Biochemist: The site on ribosomal protein bS20 from a Rhodobiaceae bacterium mixes exposed hydrophobic side chains with acidic and basic ones. How does an antibody Fv cover the greasy part of this largely helical surface while satisfying the polar groups around it?

The target is: MANLSSSRKMVRKITKRTEKNKSLRTNVRTYIRRFEEAVASGETNEAQLAFNIVQPKLMKLAQKGIVHKKNASRKISRLSKKLKSLN

The starting Fv is: VH: QVQLQQSGPRLVRPSQTLSLTCAISGDSITRSYIGWSWIRQSPSRGLEWLGRTYYKSRWYNKYAVSVESRITVNPDTSRNQFTLQLNSVTPEDTALYYCARGVLFLPGSYLFDYWGQGTLVTVSS VL: QSALTQPASVSGSPGQSITISCTGTSSNIGGYDAVHWYQQHPDKAPKVLLYEVNIRYSGVSSRFSGSKSGNTASLTISGLQAEDQADYHCQSVDTSGRTVFGGGTKLTVL

Here is the predicted structure of the unmutated complex.
């Protein structure tokens, strides 16, 4: 009674969702890396521009359940402290 | 703060080369995650990005497909400036030309936060 | 040819809200959140208004907001003021890493 076509369709669906979530995480990590590099260089304005991107994107990932809300909140707090320390 | 000052001729004859210079003050042309672009504007086409140069361990260029066979954007580190050369111009190249600084966030994605004053170039016989 | 389509003109009265659309494809607007908006007054260079779809640049009024759905990004200006009369440009990036602009929208405030 099991259908090989149904099993293959299900595997493709799970794989597609997993790759989409990796892409979303990779996107946020790219902005976080850009932020960290701006901080390391003392580039306050550029760090602020990147932080303004990272914060809402991390919150959206947490709302989607892709990252844990507590971890997203802690990460944002750490980045905010780094930004403030440039003053 | 960052300022971009343009110079170059305002009248160019068809088939000649358009050359413009953009001098940078308040920033370094080799600054990481910054790209240096030429953008033109005409009533019929609006804003049109032409190309950029940027430094990442070495110099790289990226050009718009529409002009890539005719364009060169050259950095000059010693003078902290960059140039546009657009070969074989026609009246369709008549436009207001801007240089601009772009801040990179994602690969290829530049936010143009500082612009030169603009140079109106007329291509006419 | 502009890769992104904007209406050529939009008008509104003071106090109203208006929206300017910017439509591309899945290869630019649809594929990336790298959507930026610029305001340009006559005889002036463009200025950054919004970046990354909906983030206001420093000093930009909260009357300006942005959104994206599918292949269309939108700029909304609420509480229109005379000073908002300007040209508005959208920008994105394509899969080859090239910058693309919309054709521009002239906003007239009645």
């Amino acid at each position: 009674m099991a259908n090989l076509s149904s099993s293959r369709k299900m595997v493709r669906k799970i794989t597609k969702r997993t790759e989409k979530n990796k892409s979303l995480r990779t996107n946020v990590r790219t902005y976080i890396r850009r932020f960290e590099e701006a901080v390391a260089s003392g580039e306050t304005n550029e760090a602020q521009l990147a932080f303004n991107i990272v914060q809402p994107k991390l919150m959206k990932l947490a709302q989607k359940g892709i990252v844990h809300k507590k971890n997203a909140s802690r990460k944002i707090s750490r980045l905010s402290k780094k930004l403030k320390s440039l003053n | 703060q960052v300022q971009l000052q343009q110079s170059g001729p305002r009248l160019v004859r068809p088939s000649q080369t358009l050359s413009l210079t953009c001098a940078i003050s308040g920033d370094s042309i080799t600054r990481s995650y910054i790209g240096w672009s030429w953008i033109r504007q005409s009533p019929s086409r609006g804003l049109e990005w032409l190309g950029r140069t940027y430094y990442k361990s070495r110099w790289y260029n990226k050009y718009a497909v529409s002009v890539e066979s005719r364009i060169t954007v050259n950095p000059d580190t010693s003078r902290n400036q960059f140039t546009l050369q657009l070969n074989s111009v026609t009246p369709e190249d008549t436009a207001l030309y801007y240089c601009a600084r772009g801040v990179l966030f994602l690969p290829g994605s530049y936010l143009f936060d500082y612009w030169g004053q603009g140079t109106l170039v007329t291509v006419s016989s | 040819q502009s890769a992104l389509t904007q209406p050529a003109s939009v008008s509104g009265s003071p106090g109203q809200s208006i929206t300017i659309s910017c439509t591309g494809t899945s290869s630019n607007i649809g594929g990336y959140d790298a959507v930026h908006w610029y305001q340009q007054h006559p005889d002036k260079a463009p200025k950054v208004l919004l970046y990354e779809v909906n983030i206001r640049y420093s000093g930009v009024s909260s009357r300006f907001s942005g959104s994206k759905s599918g292949n269309t990004a939108s700029l909304t200006i609420s509480g229109l003021q005379a000073e908002d009369q300007a040209d508005y440009h959208c920008q994105s990036v394509d899969t080859s890493g090239r910058t693309v602009f919309g054709g521009g929208t002239k906003l007239t405030v009645l």

Structural biologist: Every structure here is a computer model, and every binding effect is predicted from those models, not measured. H: and L: mark the heavy and light chains, and unprefixed residues belong to the target. Numbering is sequential along each chain. Each mutant is compared with the parent, the best design so far.

Biochemist: Take H:L106K + L:Y51H + L:Y57I. H:Leu106 rests against Thr30 and Tyr31, and L:Tyr57 against Leu49. L:Tyr51 covers Leu49 and Ile53 and hydrogen-bonds to Asn52 and the Leu49 backbone. Would this mutant lose grip?

Structural biologist: Yes, its predicted grip loosens greatly, and no reliable binding mode emerges. Disrupted hydrophobic packing is plausible, but no single edit can be blamed.

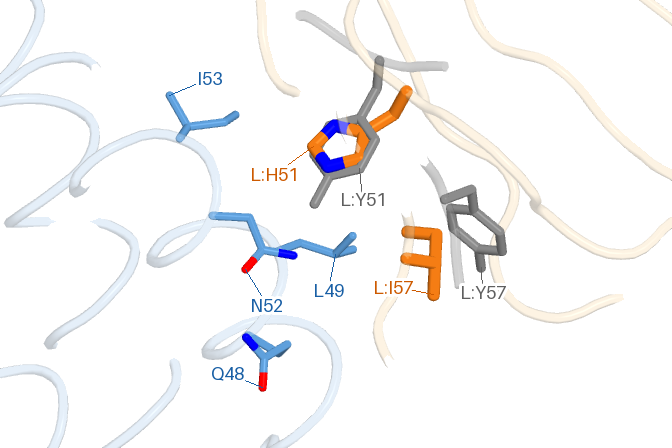
L:Y51H and L:Y57I near Leu49, Asn52 and Ile53, with old side chains gray, new ones orange and target residues blue. Here and below, any dashes link polar atoms that lie close in one sampled model; some don't hold up in repeat predictions, and the text doesn't count them.

Biochemist: H:L106G alone removes the leucine lying against Thr30 and Tyr31. Will the target be bound less tightly?

Structural biologist: Yes, much less tightly in the prediction, which cannot place the Fv with confidence. In this version of CDR-H3, the leucine may supply needed packing or restrain the loop.

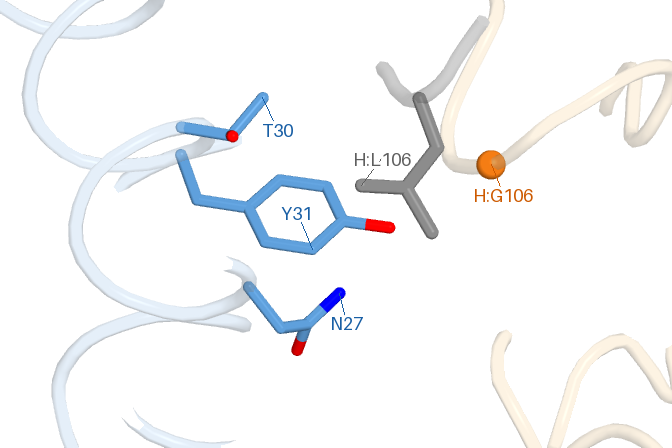
H:L106G beside Asn27, Thr30 and Tyr31.

Biochemist: H:F105L + H:L106G + H:G108F removes that leucine too. H:Phe105 touches Tyr31, Leu49, Ala50 and Ile53, while H:Gly108 has no consistent partner. Does this mutant bind less or more avidly?

Structural biologist: More avidly, by prediction, so it becomes the parent. H:Leu105 meets Leu49 and Ile53, H:Gly106 grazes Tyr31, and H:Phe108 makes no lasting contact. L:Tyr51 loses its backbone hydrogen bond. These contacts don't explain the gain, though the cost of glycine apparently depends on its neighbors.

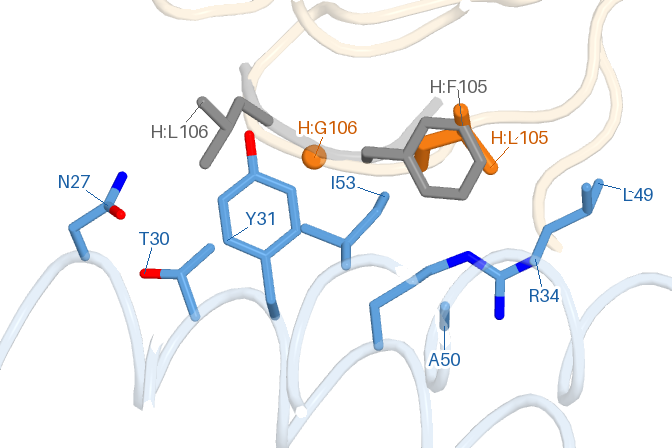
H:F105L and H:L106G with Thr30, Tyr31, Leu49 and Ile53.

Biochemist: In CDR-H1, H:Arg31 lies against Glu43 and forms a salt bridge with it. Evaluate the effect of H:R31S on affinity.

Structural biologist: Predicted affinity decreases. Serine has no steady hold on the target, presumably lacking both the reach and the charge to engage Glu43.

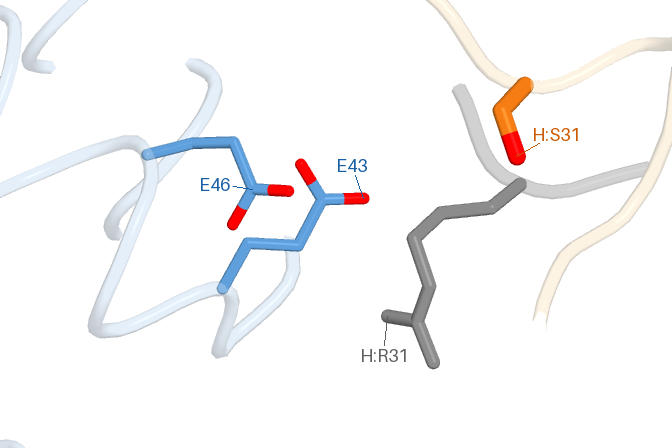
H:R31S near Glu43 and Glu46.

Biochemist: H:Arg58, in CDR-H2, has no persistent target contact. Suppose I say H:R58S would impair recognition. True?

Structural biologist: Not true; predicted recognition stays about the same. Serine finds no partner either, suggesting this position contributes little. The parent keeps arginine.

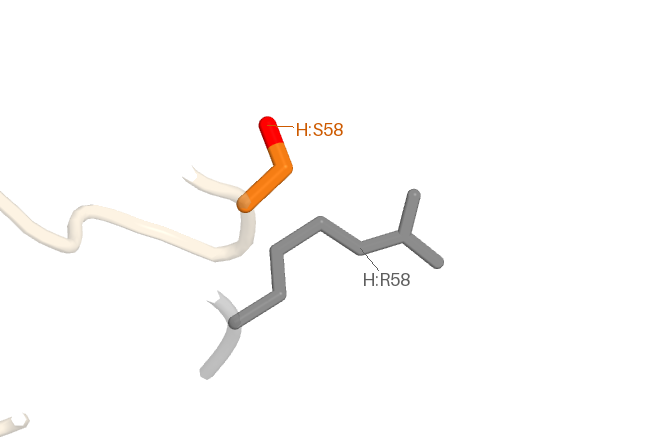
H:R58S, with no target residue close enough to draw.

Biochemist: Say we engineer in H:L105H + L:Y51F + L:E52F. H:Leu105 and L:Tyr51 cover Leu49 and Ile53, with the tyrosine hydrogen-bonding to Asn52. L:Glu52 touches Ile53 and Tyr31 and hydrogen-bonds to the latter. Gain, loss, or no real change?

Structural biologist: A large predicted loss, with no trustworthy pose. The combination puts a polar ring by hydrophobic residues and removes hydrogen-bonding groups, either of which might hurt.

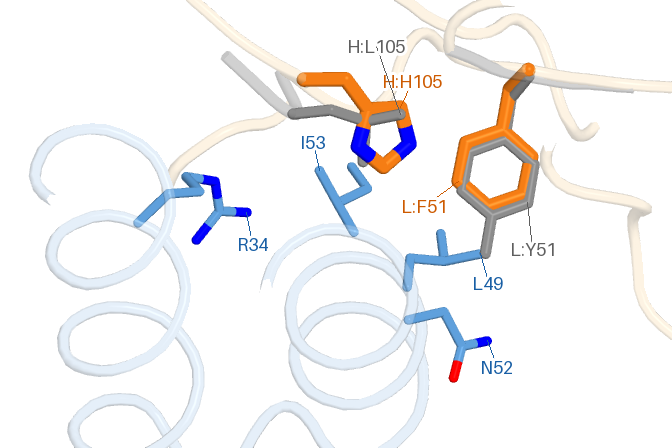
H:L105H and L:Y51F laid onto the parent's pose, near Leu49, Asn52 and Ile53.

Biochemist: Consider H:Y33W + H:P107Y + L:I55L. H:Tyr33 lies against Arg34 and Glu37, hydrogen-bonding to Glu37. H:Pro107 touches Thr30, and L:Ile55 meets Asn52 and Ile53. Would the grip loosen?

Structural biologist: Yes, the computed grip loosens sharply, leaving the binding geometry uncertain. Larger rings may crowd the interface, or CDR-H3 may miss proline's rigidity.

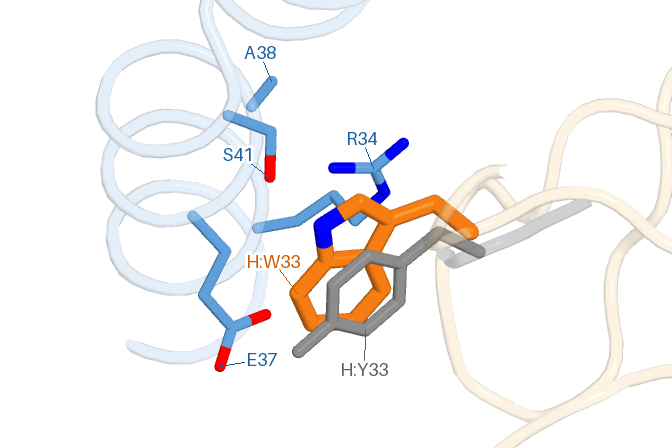
H:Y33W laid onto the parent's pose, near Arg34, Glu37 and Ser41.

Biochemist: H:Y33K + H:P107S + L:D33Q replaces the same partners of Glu37 and Thr30, plus L:Asp33, which forms a salt bridge from CDR-L1 to Lys57. Is the target held less tightly?

Structural biologist: Yes, far less tightly as modelled, and no dependable pose appears. Lysine near Arg34, a looser loop and a neutralized partner for Lys57 are all possible causes.

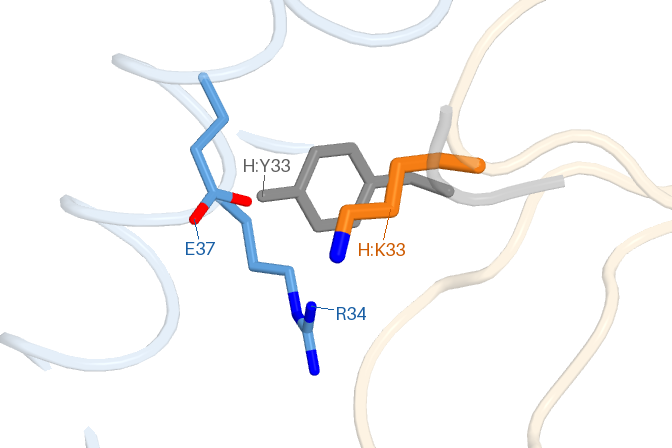
H:Y33K beside Arg34 and Glu37.

Biochemist: What about H:S32K + H:Y33R + H:L105F? H:Ser32 has no stable contact, H:Tyr33 meets Arg34 and Glu37, and H:Leu105 meets Leu49 and Ile53. Is binding less or more avid?

Structural biologist: Far less avid, by prediction, with no clear docking arrangement. The starting design accommodates H:Phe105, so I suspect the added positive charges near Arg34, although phenylalanine could also suit the altered loop poorly.

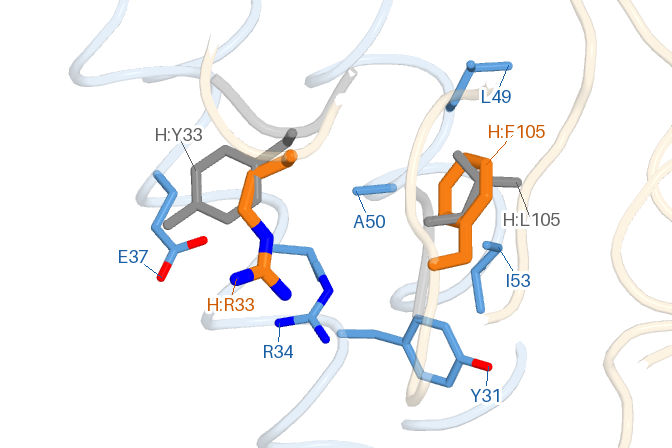
H:L105F and H:Y33R with Tyr31, Arg34, Glu37, Leu49 and Ile53.

Biochemist: The framework residue L:Tyr51 covers Leu49 and Ile53 and hydrogen-bonds to Asn52. What does L:Y51F alone do to affinity?

Structural biologist: Computed affinity decreases greatly. Phenylalanine keeps the hydrophobic contacts but loses the bond to Asn52. Since only the hydroxyl is removed, that polar interaction looks important.

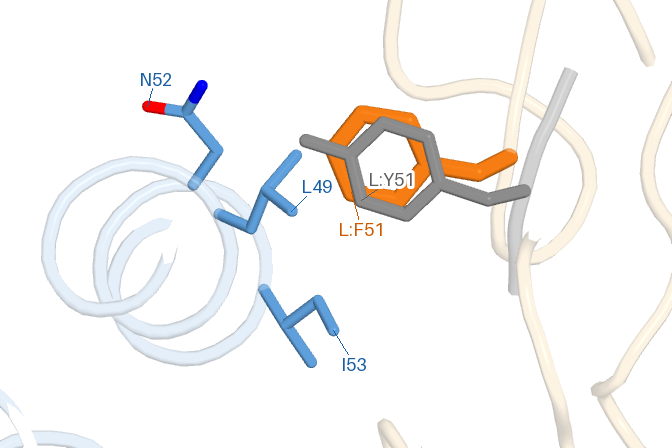
L:Y51F with Leu49, Asn52 and Ile53.

Biochemist: L:Y51S keeps a hydroxyl but removes the ring over Leu49 and Ile53. That would impair recognition: true?

Structural biologist: True, predicted recognition is severely impaired. Serine only brushes those residues and makes no bond to Asn52. The ring probably both packs and holds the hydroxyl within reach.

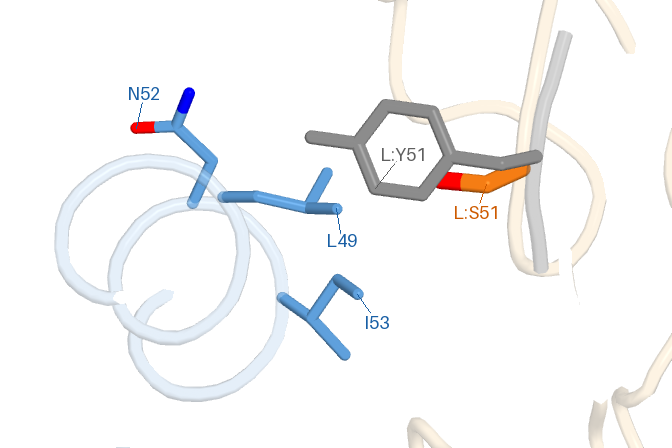
L:Y51S with Leu49, Asn52 and Ile53.

Biochemist: Say we introduce H:Y33N, replacing the tyrosine that leans on Arg34 and Glu37 and hydrogen-bonds to the glutamate. Gain, loss, or no real change?

Structural biologist: A predicted gain, giving a new parent. Asparagine keeps the bond to Glu37 without the ring's packing. H:Leu104 now settles against Arg34, and L:Tyr51 regains its bond to the Leu49 backbone. A compact, neutral donor may let the whole interface seat better.

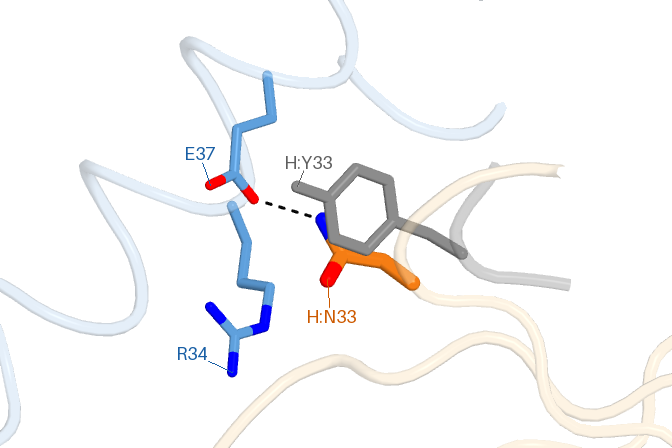
H:Y33N beside Arg34 and Glu37.

Biochemist: H:Leu105 contacts Leu49 and Ile53. Would the H:L105I mutant lose grip?

Structural biologist: Yes, its grip is expected to loosen. Isoleucine touches the same residues, so the contacts offer no explanation. Branching closer to the backbone may fit this loop less well.

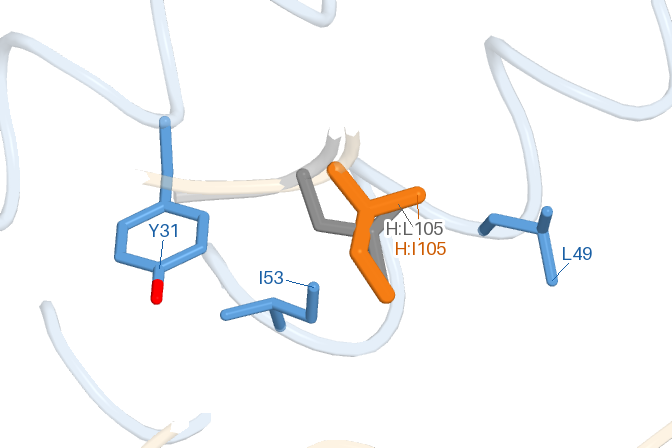
H:L105I among Tyr31, Leu49 and Ile53.

Biochemist: L:Tyr51 now bonds to both Asn52 and the Leu49 backbone while covering Leu49 and Ile53. Will the target be bound less tightly after L:Y51N?

Structural biologist: Yes, much less tightly in the model. The pose shifts, and asparagine merely skims Ile53. It seems too short to reproduce either the packing or the hydrogen bonds.

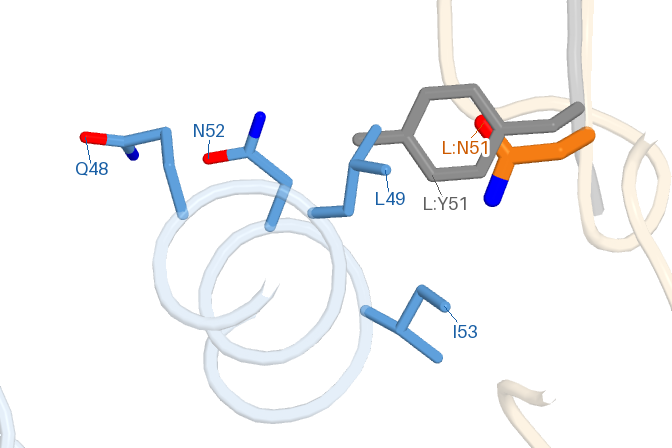
L:Y51N near Gln48, Leu49, Asn52 and Ile53.

Biochemist: H:Ile34, in CDR-H1, makes only glancing contact with Glu46. Does H:I34K bind less or more avidly than the parent?

Structural biologist: More avidly, as computed, and the edit is carried forward. Lysine lies along Glu46 and forms salt bridges with it and Glu43. H:Leu105 gains a backbone hydrogen bond with Arg34 but leaves Leu49. The likely benefit is a long, positive side chain reaching an acidic patch that isoleucine cannot exploit.

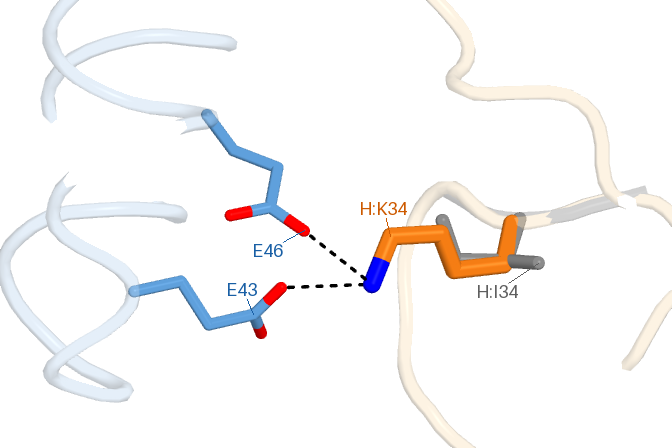
H:I34K beside Glu43 and Glu46.

Biochemist: L:Ile55, in CDR-L2, rests on Asn52 and Ile53. Evaluate L:I55L by itself.

Structural biologist: There is no discernible effect on predicted affinity, so the parent stands. Leucine keeps both contacts, although L:Tyr51 loses its backbone bond. Either isomer seems to provide adequate packing.

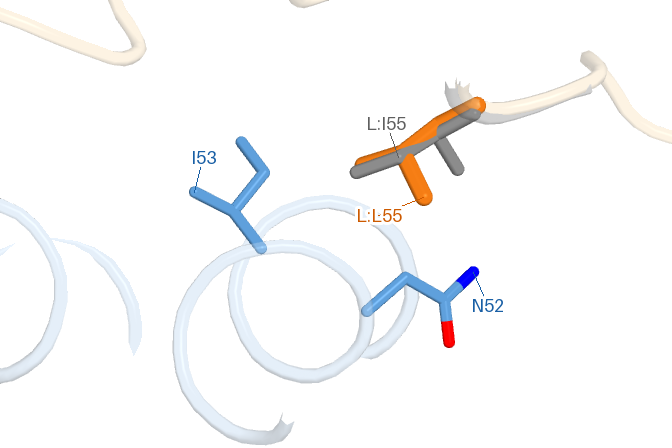
L:I55L beside Asn52 and Ile53.

Biochemist: L:Y51W replaces the tyrosine engaging Leu49, Asn52 and Ile53 with a larger aromatic. Is it true that recognition would suffer?

Structural biologist: True, it is predicted to suffer badly, and no convincing pose emerges. The indole may be too bulky, and its donor probably cannot stand in for the tyrosine hydroxyl.

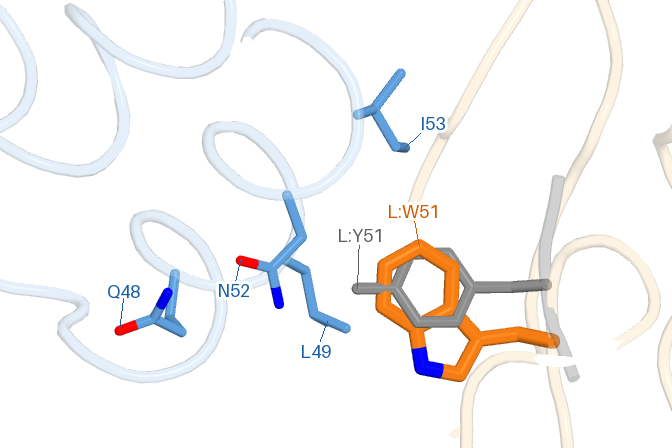
L:Y51W near Gln48, Leu49, Asn52 and Ile53.

Biochemist: Which design comes out best overall?

Structural biologist: The one carrying H:Y33N + H:I34K + H:F105L + H:L106G + H:G108F, with the light chain unchanged. Its predicted binding is far better than the starting design's, and its interface is modelled with confidence.

Its sequence is: VH: QVQLQQSGPRLVRPSQTLSLTCAISGDSITRSNKGWSWIRQSPSRGLEWLGRTYYKSRWYNKYAVSVESRITVNPDTSRNQFTLQLNSVTPEDTALYYCARGVLLGPFSYLFDYWGQGTLVTVSS VL: QSALTQPASVSGSPGQSITISCTGTSSNIGGYDAVHWYQQHPDKAPKVLLYEVNIRYSGVSSRFSGSKSGNTASLTISGLQAEDQADYHCQSVDTSGRTVFGGGTKLTVL

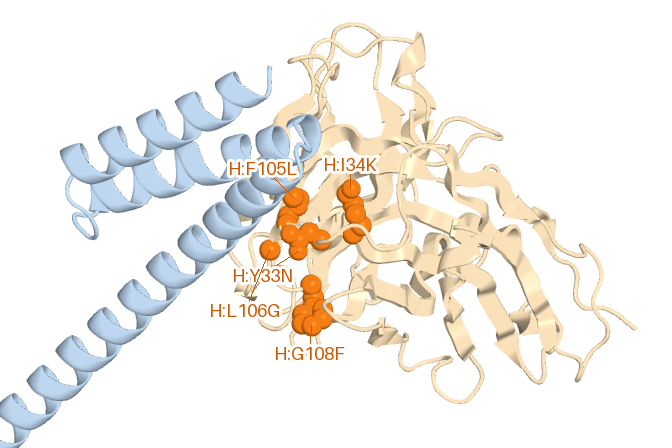
The final complex, with the target pale blue, the binder pale orange and side chains that differ from the start as orange spheres.

Biochemist: So what does this target want from a binder?

Structural biologist: The predictions favor hydrophobic cover for Leu49 and Ile53 combined with precisely placed polar groups. L:Tyr51 supplies both, with its ring on those residues and its hydroxyl reaching Asn52. Nearby, H:Leu105 is preferred to isoleucine, whereas L:Ile55 can become leucine. H:Leu111 and L:Tyr57 add cover for Leu49, and H:Leu104 and H:Pro107 meet Arg34 and Thr30, respectively.

At the acidic patch of Glu43 and Glu46, the models favor long, positive side chains: H:Arg31 and H:Lys34, alongside H:Arg101. Glu37 is best served by the small, neutral donor H:Asn33. L:Asp33 pairs with Lys57 and L:Glu52 with Tyr31, though no mutant isolates their contributions.

The predictions argue against removing H:Arg31 or replacing L:Tyr51, even with another aromatic. Bulky or positive replacements for H:Asn33 are suspect, but appear only in combined edits. Treat H:Leu105, H:Gly106 and H:Phe108 as a set, because the glycine alone is strongly disfavored in the starting loop.